# Recognition of a CoA ester lyase by a minibinder

The target was a CoA ester lyase from Hyphomicrobiales, possibly a single domain of it.

Target sequence: MKTTRLRRCELSVPGSSERMLAKAASIEVDHLFIDLEDAVAPNRKNLARANAVAAIRNTTFRAPTVAVRINDLTTPWALDDITELIEGCGNRLDVIVVPKVLGPQDVLFVERLLAMLEMRHRITRPIGLEVLIEEIQALDKVEQIAAASPRLEALIFGMGDYARSQGMPVSDVGETDDYPGDLYHYHRNRVVIAARLNGLDAIDGPYADFRNPQKYRDEARRAAILGFTGKWAIHPSQIATAEEVFTPEPGRVAKARAMAAAYAEALERGEGAISFEGKMIDVASVKAVEEMIAIADRIDGRSGG

Starting binder sequence: MLDWTDEDEALARRAEEIFRERIEDPDDDEAWDNAAEAAYDFVEDNGRGPEYVQKLAERIQEMSPEELEEIIEARRR

Computed backbone of the complex, before any changes:
């Protein structure tokens, strides 16, 4: 499925934080999600849910996509999260983020529940889904998860919870000096392949040390090279870095557009390959840059919109 | 956090008091960040790493602006 949403950065805001919720409306970011899960203490779960409903119902956000991360489906809060979100603000909620999925059955359950609630509350715009791949069972079944529902728009790799699930002895920021290279190289590739096979965005997980912008940038660049299209931000100071990394470079976009235009003209003349800047190009050359052009078009449209 | 101990909780409460003592304007991002950085520095000086700091930051973000304004006003008397 093709998604029309930009996801260069997904900023999380704790639902229990009155200050951050008050500021969230004016934050310029592609995607903002109000968190009801790990950023919220158990005794504040009901408060966070009520705050999220009120904020989405009563506030116009600068972010074009507004989402909520619900609690784990195995907890006593998840049912109320979904039912109260749909009842109270379903017409204004864009996406539900489901943490700690274990398999496609979790996606299918949420899909069916949403369909029933949308029917009940006469919501005509289907609510999208994003899921966190942060359990070993989920990575094992990541292709099945990615294919499970047409509502699904993105997979998010959650390296912190994933490391715990696999028993990895990592530091507070998910690193270890004993492993040369990217500790999560295999995992990130599994996620991006599954996402790409199903037309989903692959979103890199958070970097816990929000006081270290260089490490956030390094991690974002690594993910972008692997084919990720965005990264989670836990603090507004990370937004500009994510946008810089995940916005296609303007010169490359200009070249891609020129190549696509030249090829389209050649097709009108009945030619299937032409010389462009000293290289032969054909339909495969244009397909190789189509995503870059599409992302650039979406960014241009948001700015003009 | 699997290992959030009583000592971790006590340290966090001390860091929160540092924030409360230093905050000058809860509606000013720079004032907020300056007070928060003092709290973060405190827990780092006591051996805590970035994940602990992230949890402390979340707790500080839950503080009511109205309650902080009352603390600030009391300080000025």
């Amino acid at each position: 499925m093709k998604t029309t949403r930009l996801r260069r950065c997904e900023l999380s805001v704790p639902g229990s934080s009155e200050r951050m919720l008050a500021k969230a409306a004016s934050i310029e970011v592609d995607h903002l999600f109000i968190d009801l899960e790990d950023a919220v203490a158990p005794n504040r779960k009901n408060l966070a849910r009520a705050n999220a409903v009120a904020a989405i119902r009563n506030t116009t956000f600068r972010a074009p996509t507004v989402a909520v991360r619900i609690n784990d489906l195995t907890t006593p809060w998840a049912l109320d999260d979904i039912t109260e979100l749909i009842e109270g603000c379903g017409n204004r909620l864009d996406v539900i983020v489901v943490p700690k999925v274990l398999g496609p059955q979790d996606v299918l359950f949420v899909e069916r529940l949403l369909a029933m609630l949308e029917m009940r509350h006469r919501i005509t715009r289907p609510i999208g889904l994003e899921v966190l791949i942060e359990e070993i069972q989920a990575l094992d079944k990541v292709e099945q998860i990615a294919a499970a529902s047409p509502r699904l728009e993105a997979l998010i790799f959650g390296m912190g919870d994933y490391a715990r699930s696999q028993g990895m002895p990592v530091s507070d920021v998910g690193e270890t000096d004993d492993y040369p290279g990217d500790l999560y190289h295999y995992h990130r590739n599994r996620v991006v392949i599954a996402a790409r096979l199903n037309g989903l965005d692959a979103i890199d997980g958070p970097y816990a040390d929000f006081r270290n912008p260089q490490k956030y940038r390094d991690e974002a660049r690594r993910a972008a090279i692997l084919g990720f299209t965005g990264k989670w931000a836990i603090h507004p100071s990370q937004i500009a870095t994510a946008e810089e990394v995940f916005t296609p470079e303007p010169g490359r976009v200009a070249k891609a557009r020129a190549m696509a235009a030249a090829y389209a003209e050649a097709l009108e003349r009945g030619e299937g390959a032409i010389s462009f800047e000293g290289k032969m190009i054909d339909v495969a050359s244009v397909k190789a840059v189509e995503e870059m052009i599409a992302i650039a078009d979406r960014i241009d449209g948001r700015s003009g919109g | 956090m699997l290992d959030w101990t009583d000592e971790d909780e006590a340290l966090a409460r001390r860091a929160e008091e540092i924030f409360r003592e230093r905050i000058e304007d809860p509606d000013d991002d720079e004032a907020w960040d300056n007070a928060a950085e003092a709290a973060y520095d405190f827990v780092e000086d006591n051996g805590r790493g970035p994940e602990y700091v992230q949890k402390l930051a979340e707790r500080i973000q839950e503080m009511s602006p109205e309650e902080l304004e009352e603390i600030i006003e009391a300080r000025r008397r």

All structures and changes in binding described here were computed, and none was checked by experiment.

## Helix 3 and the binder's N-terminus

The first candidate, Val53Ala, was predicted to bind worse than the starting design, which served as the template. Val53, on binder helix 3, had rested against the target's Phe210, and with alanine no reliable pose emerged. A lone methyl group probably covered too little of the aromatic ring.

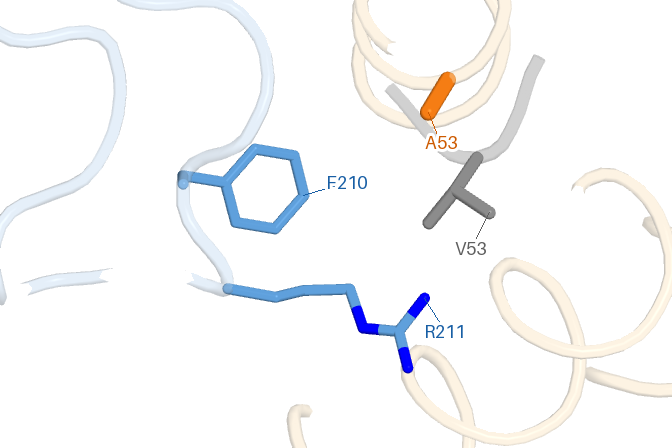
Val53Ala near target Phe210 and Arg211, with the old side chain in gray, the new one in orange and target residues in blue. In every panel, a dashed line is a polar contact in that particular model; the text counts only contacts that most of the models share.

The Leu2Ile candidate was expected to bind on par with the template. Neither isomer made lasting contact with the target from this position in the binder's N-terminal loop.

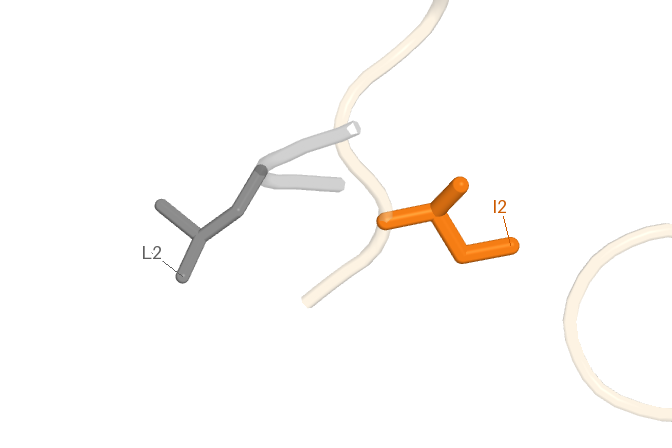
Leu2Ile, with the old binder laid onto the new pose and no target residue near enough to draw.

Pro50Gln strongly disfavored complex formation in the prediction. Pro50 of binder helix 3 had fitted against target Val173 and Asp209, whereas the variant could not be placed with confidence. A flexible, polar glutamine may have been a poor substitute for the compact, rigid ring.

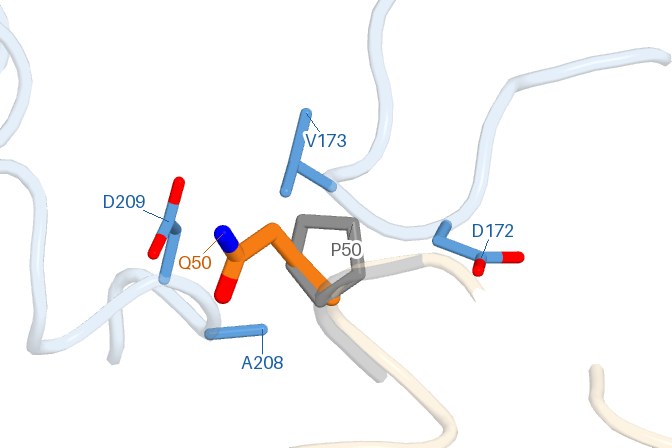
Pro50Gln laid onto the earlier pose, beside target Asp172, Val173, Ala208 and Asp209.

Judged against the template, Met1Asp conferred no appreciable change in predicted binding. The binder's terminal methionine had no steady partner. Aspartate came near the like-charged Asp38 of the target, but a loop end could presumably move away at little cost.

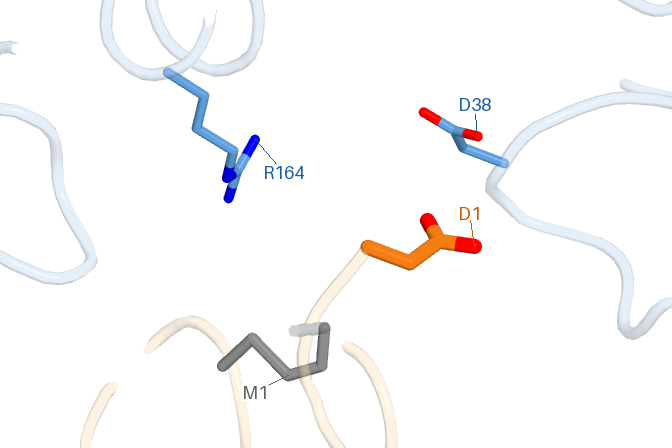
Met1Asp with target Asp38 and Arg164.

## Around target Asp172 and Phe210

Glu51Arg was modeled next, and it appeared to enhance binding. On binder helix 3, Glu51 had formed a salt bridge with target Arg164 while lying against the negatively charged Asp172. Arginine gave up the bridge, stayed against Asp172 and hydrogen-bonded to it through the binder's backbone. Relief of the repulsion plausibly outweighed the lost ion pair. This candidate became the template.

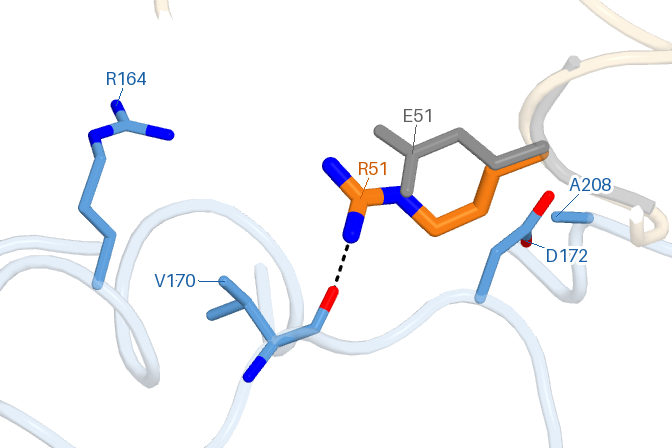
Glu51Arg among target Arg164, Val170, Asp172 and Ala208.

Against the new template, Arg51Leu + Val53Ile + Gln61Ser + Glu62Gly lost on predicted affinity. Leu51 left target Asp172 for Gly160 and Val170, and Ile53 met Asp209 instead of Phe210. Farther along helix 3, Gln61 had hydrogen-bonded to target Ser17 and Arg19 and touched Met20, while Glu62 had bonded to Ser16 and paired with Arg44. Serine and glycine only grazed the target.

The binder also shifted. Its Asp27 reached target Arg19 and its Asp33 reached Phe210 and His235, but the binder-to-target contacts of Trp32 with Arg19, Glu37 with Arg211 and Pro50 with Asp209 disappeared. No single edit could be blamed, and the template stood.

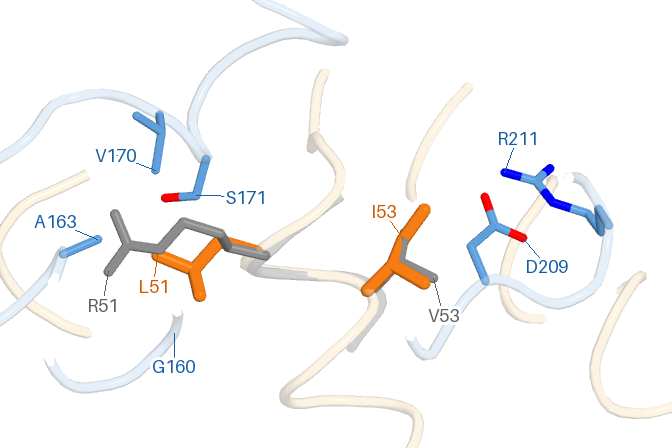
Arg51Leu and Val53Ile, with the old binder laid onto the new pose, near target Gly160, Val170, Asp209 and Arg211.

With Gln54Leu, the binder was predicted to bind about equally well. Gln54 of helix 3 had leaned on target Ile234, and leucine reached Phe210 as well. Although a hydrocarbon side chain matched these neighbors, the added contact brought no clear gain, and the edit was not adopted.

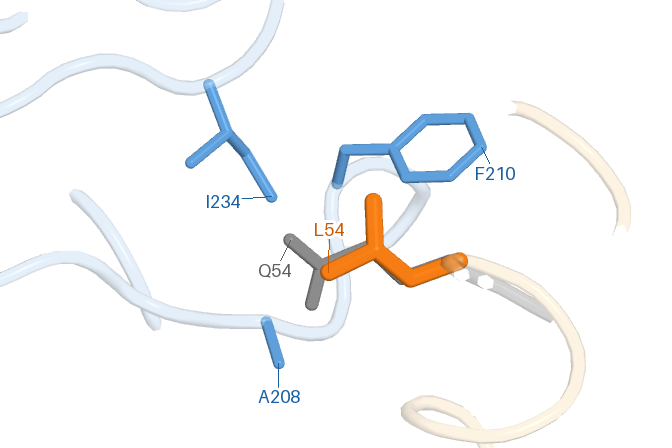
Gln54Leu facing target Ala208, Phe210 and Ile234.

## The two ends of helix 3

The Gly49Arg candidate was expected to show weaker binding than the template. Gly49, in the binder loop leading into helix 3, had made a backbone hydrogen bond to target Asp172. Arginine exchanged this for a salt bridge, and binder Lys55 lost its bond to the backbone of target Asp38. The charge pair apparently did not repay the disturbance to the backbone fit.

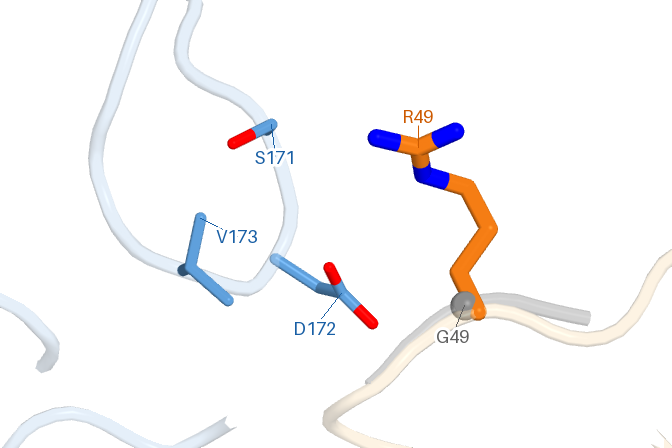
Gly49Arg beside target Ser171, Asp172 and Val173.

Glu58Asp likely disfavored complex formation, according to the model. Glu58 of binder helix 3 had lain against target Ala39, while the shorter aspartate only brushed Ala39 and Pro14. Holding a charge closer to the helix may have been awkward beside these nonpolar residues, though the contacts did not settle the cause.

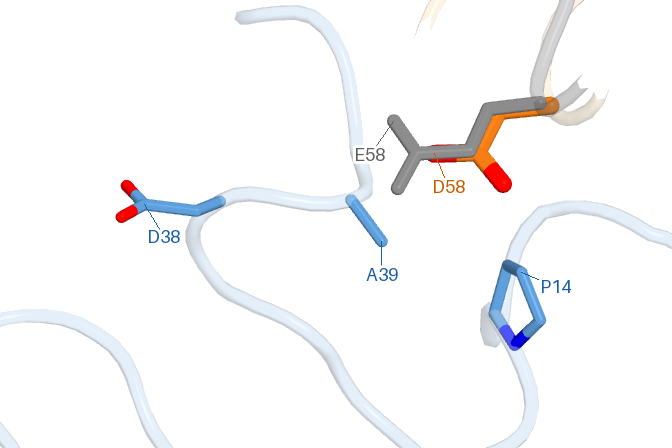
Glu58Asp near target Pro14, Asp38 and Ala39.

Relative to the template, Gly49Asp conferred diminished predicted binding. The new carboxylate pressed against the like-charged target Asp172, and both position 49 and binder Arg51 lost their backbone hydrogen bonds to it. Since either charge had fared worse here, glycine's small size or backbone freedom was probably what mattered.

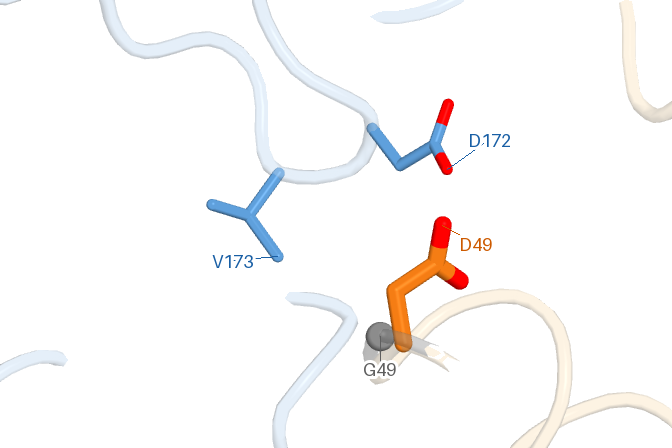
Gly49Asp beside target Asp172 and Val173.

## The basic residues and Phe210 on the target

When Asp29Asn was modeled, it appeared to impair binding severely. Asp29 of binder helix 2 had formed salt bridges with target Arg19 and Lys23. Asparagine, similar in shape but neutral, kept only a hydrogen bond to Arg19, which pointed to the negative charge as the important feature.

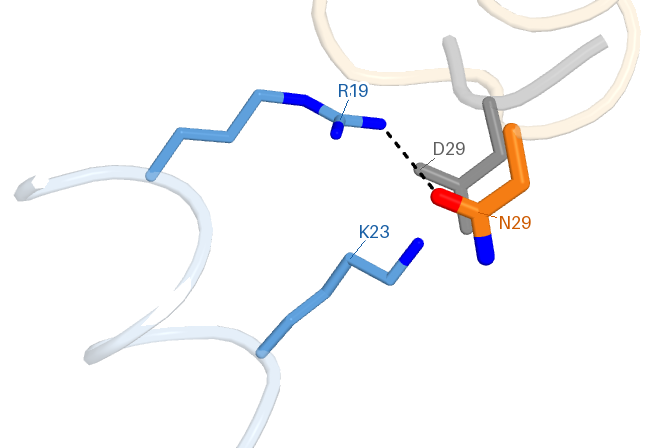
Asp29Asn facing target Arg19 and Lys23.

Against the template, Tyr40Arg + Glu44Asp + Val53Tyr + Lys55Gln lost heavily on predicted affinity. On binder helix 2, Tyr40 had covered target Phe210 and Arg211, and Glu44 had paired with Arg211. On helix 3, Val53 had touched Phe210 and Lys55 had bonded to the backbone of target Asp38. The variant yielded no dependable pose. Repulsion from Arg211, a shortened acid and crowding at Phe210 were all possible causes, but they could not be separated.

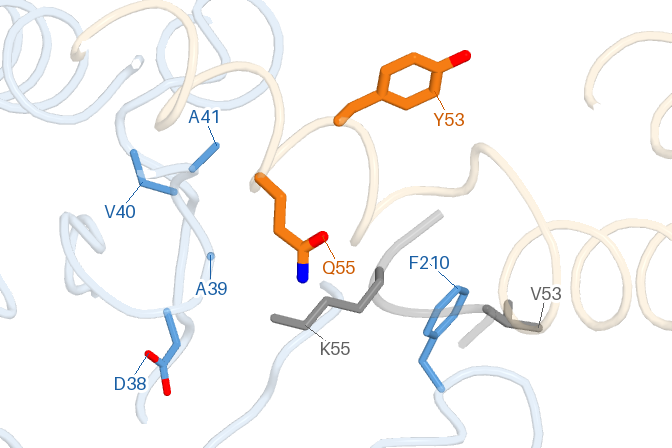
Val53Tyr and Lys55Gln laid onto the earlier pose, near target Asp38, Ala39 and Phe210.

With Glu37Asn + Gln54Leu + Ala57Arg + Gln61Glu, the binder was predicted to bind better. On helix 2, Asn37 reduced a salt bridge with target Arg211 to a hydrogen bond. On helix 3, Leu54 again spanned target Phe210 and Ile234. Ala57 had touched only Phe210, whereas the long arginine also lay against His235 and bonded to the backbone of Ile234. Glu61 turned the hydrogen bond with target Arg19 into a salt bridge, while keeping its backbone bond to Ser17 and its contact with Met20.

These gains apparently outweighed a new approach of binder Arg51 to the like-charged target Arg164. Leu54 had been neutral alone, and none of the other edits was isolated, so the credit belonged to the set. All four entered the template.

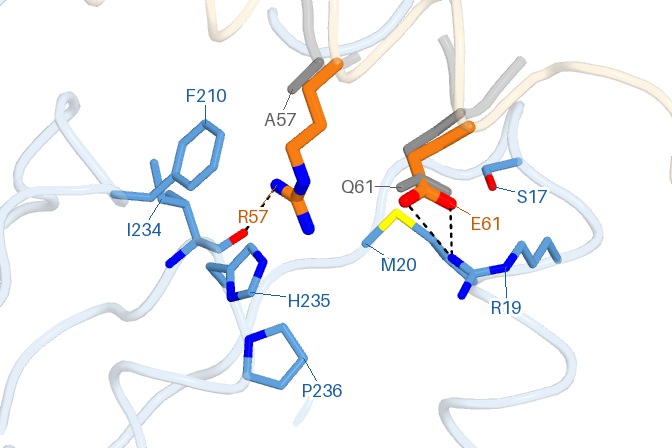
Gln61Glu and Ala57Arg with target Ser17, Arg19, Met20, Phe210, Ile234 and His235.

## Around target Arg19 and Ala39

The Trp32Phe candidate was expected to match the updated template in binding. Either ring lay against target Arg19 from binder helix 2, suggesting that the smaller aromatic face sufficed. Binder Arg51 also no longer sat near target Arg164, without evident benefit. Trp32 was retained.

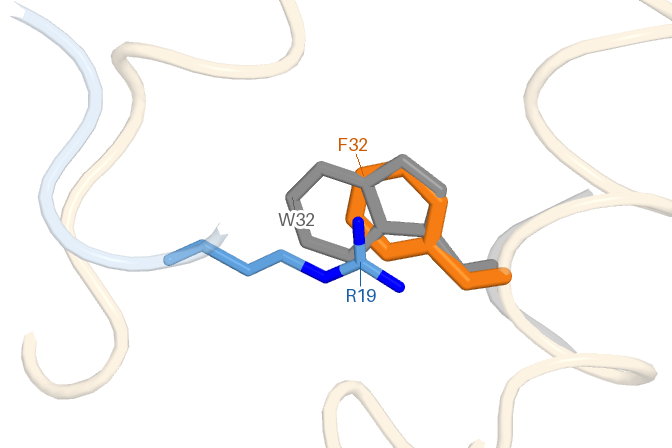
Trp32Phe against target Arg19.

Glu58Ala likely left complex formation unaffected in the model. Alanine made only glancing contact with target Ala39, and binder Arg51 gained a hydrogen bond to the backbone of target Asp172. Glutamate thus seemed dispensable, and the earlier setback with aspartate was more plausibly due to a misplaced charge than to lost packing alone. The template was unchanged.

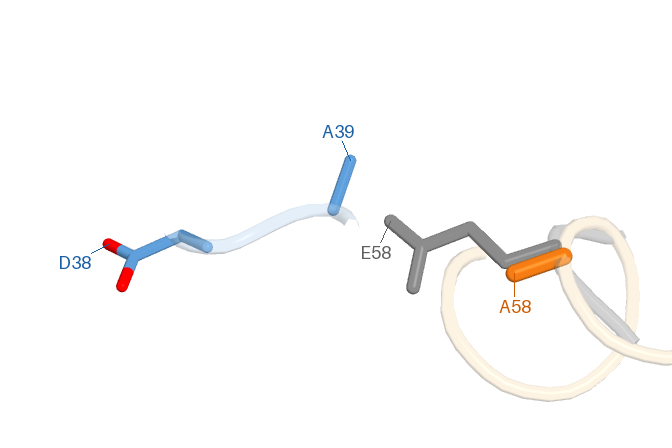
Glu58Ala near target Asp38 and Ala39.

Judged against the template, Glu61Asp conferred essentially no change in predicted binding. The shorter acid preserved the salt bridge to target Arg19, the backbone bond to Ser17 and the contact with Met20. Either length evidently served, and Glu61 stayed.

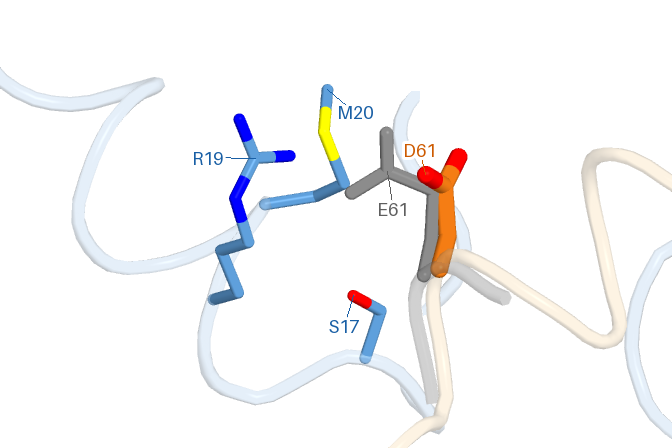
Glu61Asp with target Ser17, Arg19 and Met20.

Glu58Tyr + Glu62Ala + Glu69Arg was then modeled and appeared to enhance binding. Tyr58 extended the packing on target Ala39 to Pro14, offering a broad ring to these nonpolar residues. Ala62 gave up the hydrogen bond to target Ser16 and the salt bridge to Arg44, though it still touched Arg44. Position 69, on binder helix 4, had no steady partner before or after.

Elsewhere, binder Leu54 reached target Ala208, Glu61 added a hydrogen bond to target Ser17, and binder Pro65 settled against target Glu18. A closer overall fit may have explained the gain, but no edit was tested singly. All three were kept.

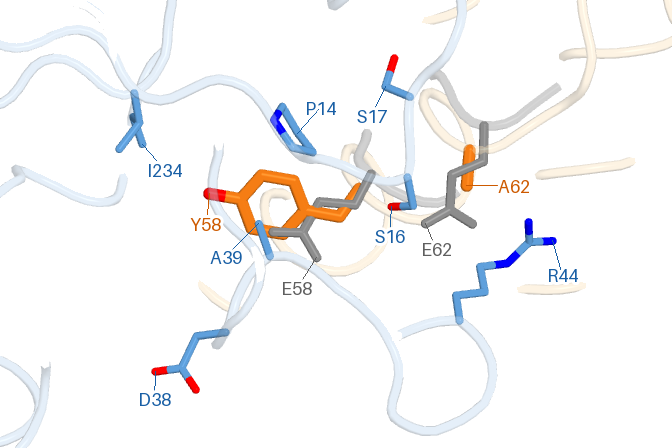
Glu62Ala and Glu58Tyr near target Pro14, Ser16, Ala39 and Arg44.

## The interface as a whole

That candidate was the best overall, with a confidently modeled interface and far stronger predicted binding than the starting design. It carried Glu37Asn + Glu51Arg + Gln54Leu + Ala57Arg + Glu58Tyr + Gln61Glu + Glu62Ala + Glu69Arg.

Final binder sequence: MLDWTDEDEALARRAEEIFRERIEDPDDDEAWDNAANAAYDFVEDNGRGPRYVLKLRYRIEAMSPEELREIIEARRR

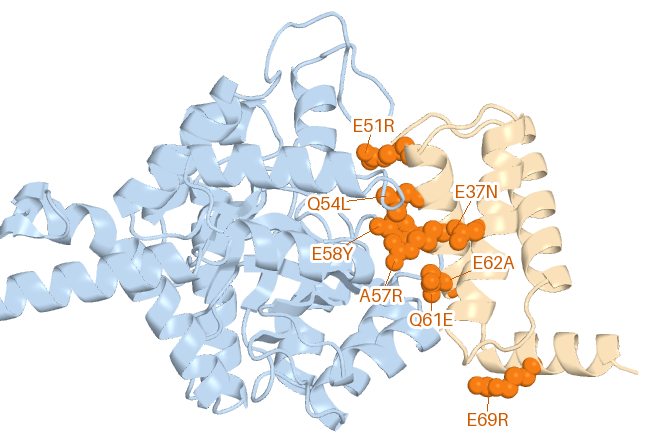
The final complex, with the target in pale blue, the binder in pale orange and side chains that differ from the start as orange spheres.

The predictions favored acids opposite the target's basic patches. Binder Asp29 at Arg19 and Lys23 had the clearest support, and position 61 took either acid beside Arg19, with tryptophan or phenylalanine at 32 alongside. Binder Asp41 and Glu44 paired with target Arg211, although neither was tested alone.

Around target Phe210 and Ile234, the predictions favored close packing from binder Tyr40, Val53 and leucine or glutamine at 54. Arg57 reaching the target backbone, and Tyr58 covering target Pro14 and Ala39, were supported only within combinations. Near target Asp172 and Val173, the preferred binder residues were Gly49, Pro50 and arginine rather than glutamate at 51.

The changes to avoid, by these predictions, were neutralizing binder Asp29, shrinking Val53, exchanging Pro50 for a flexible polar residue, putting either charge at 49, and placing aspartate at 58. An added salt bridge was no guarantee of better predicted binding when it came at the expense of the backbone fit.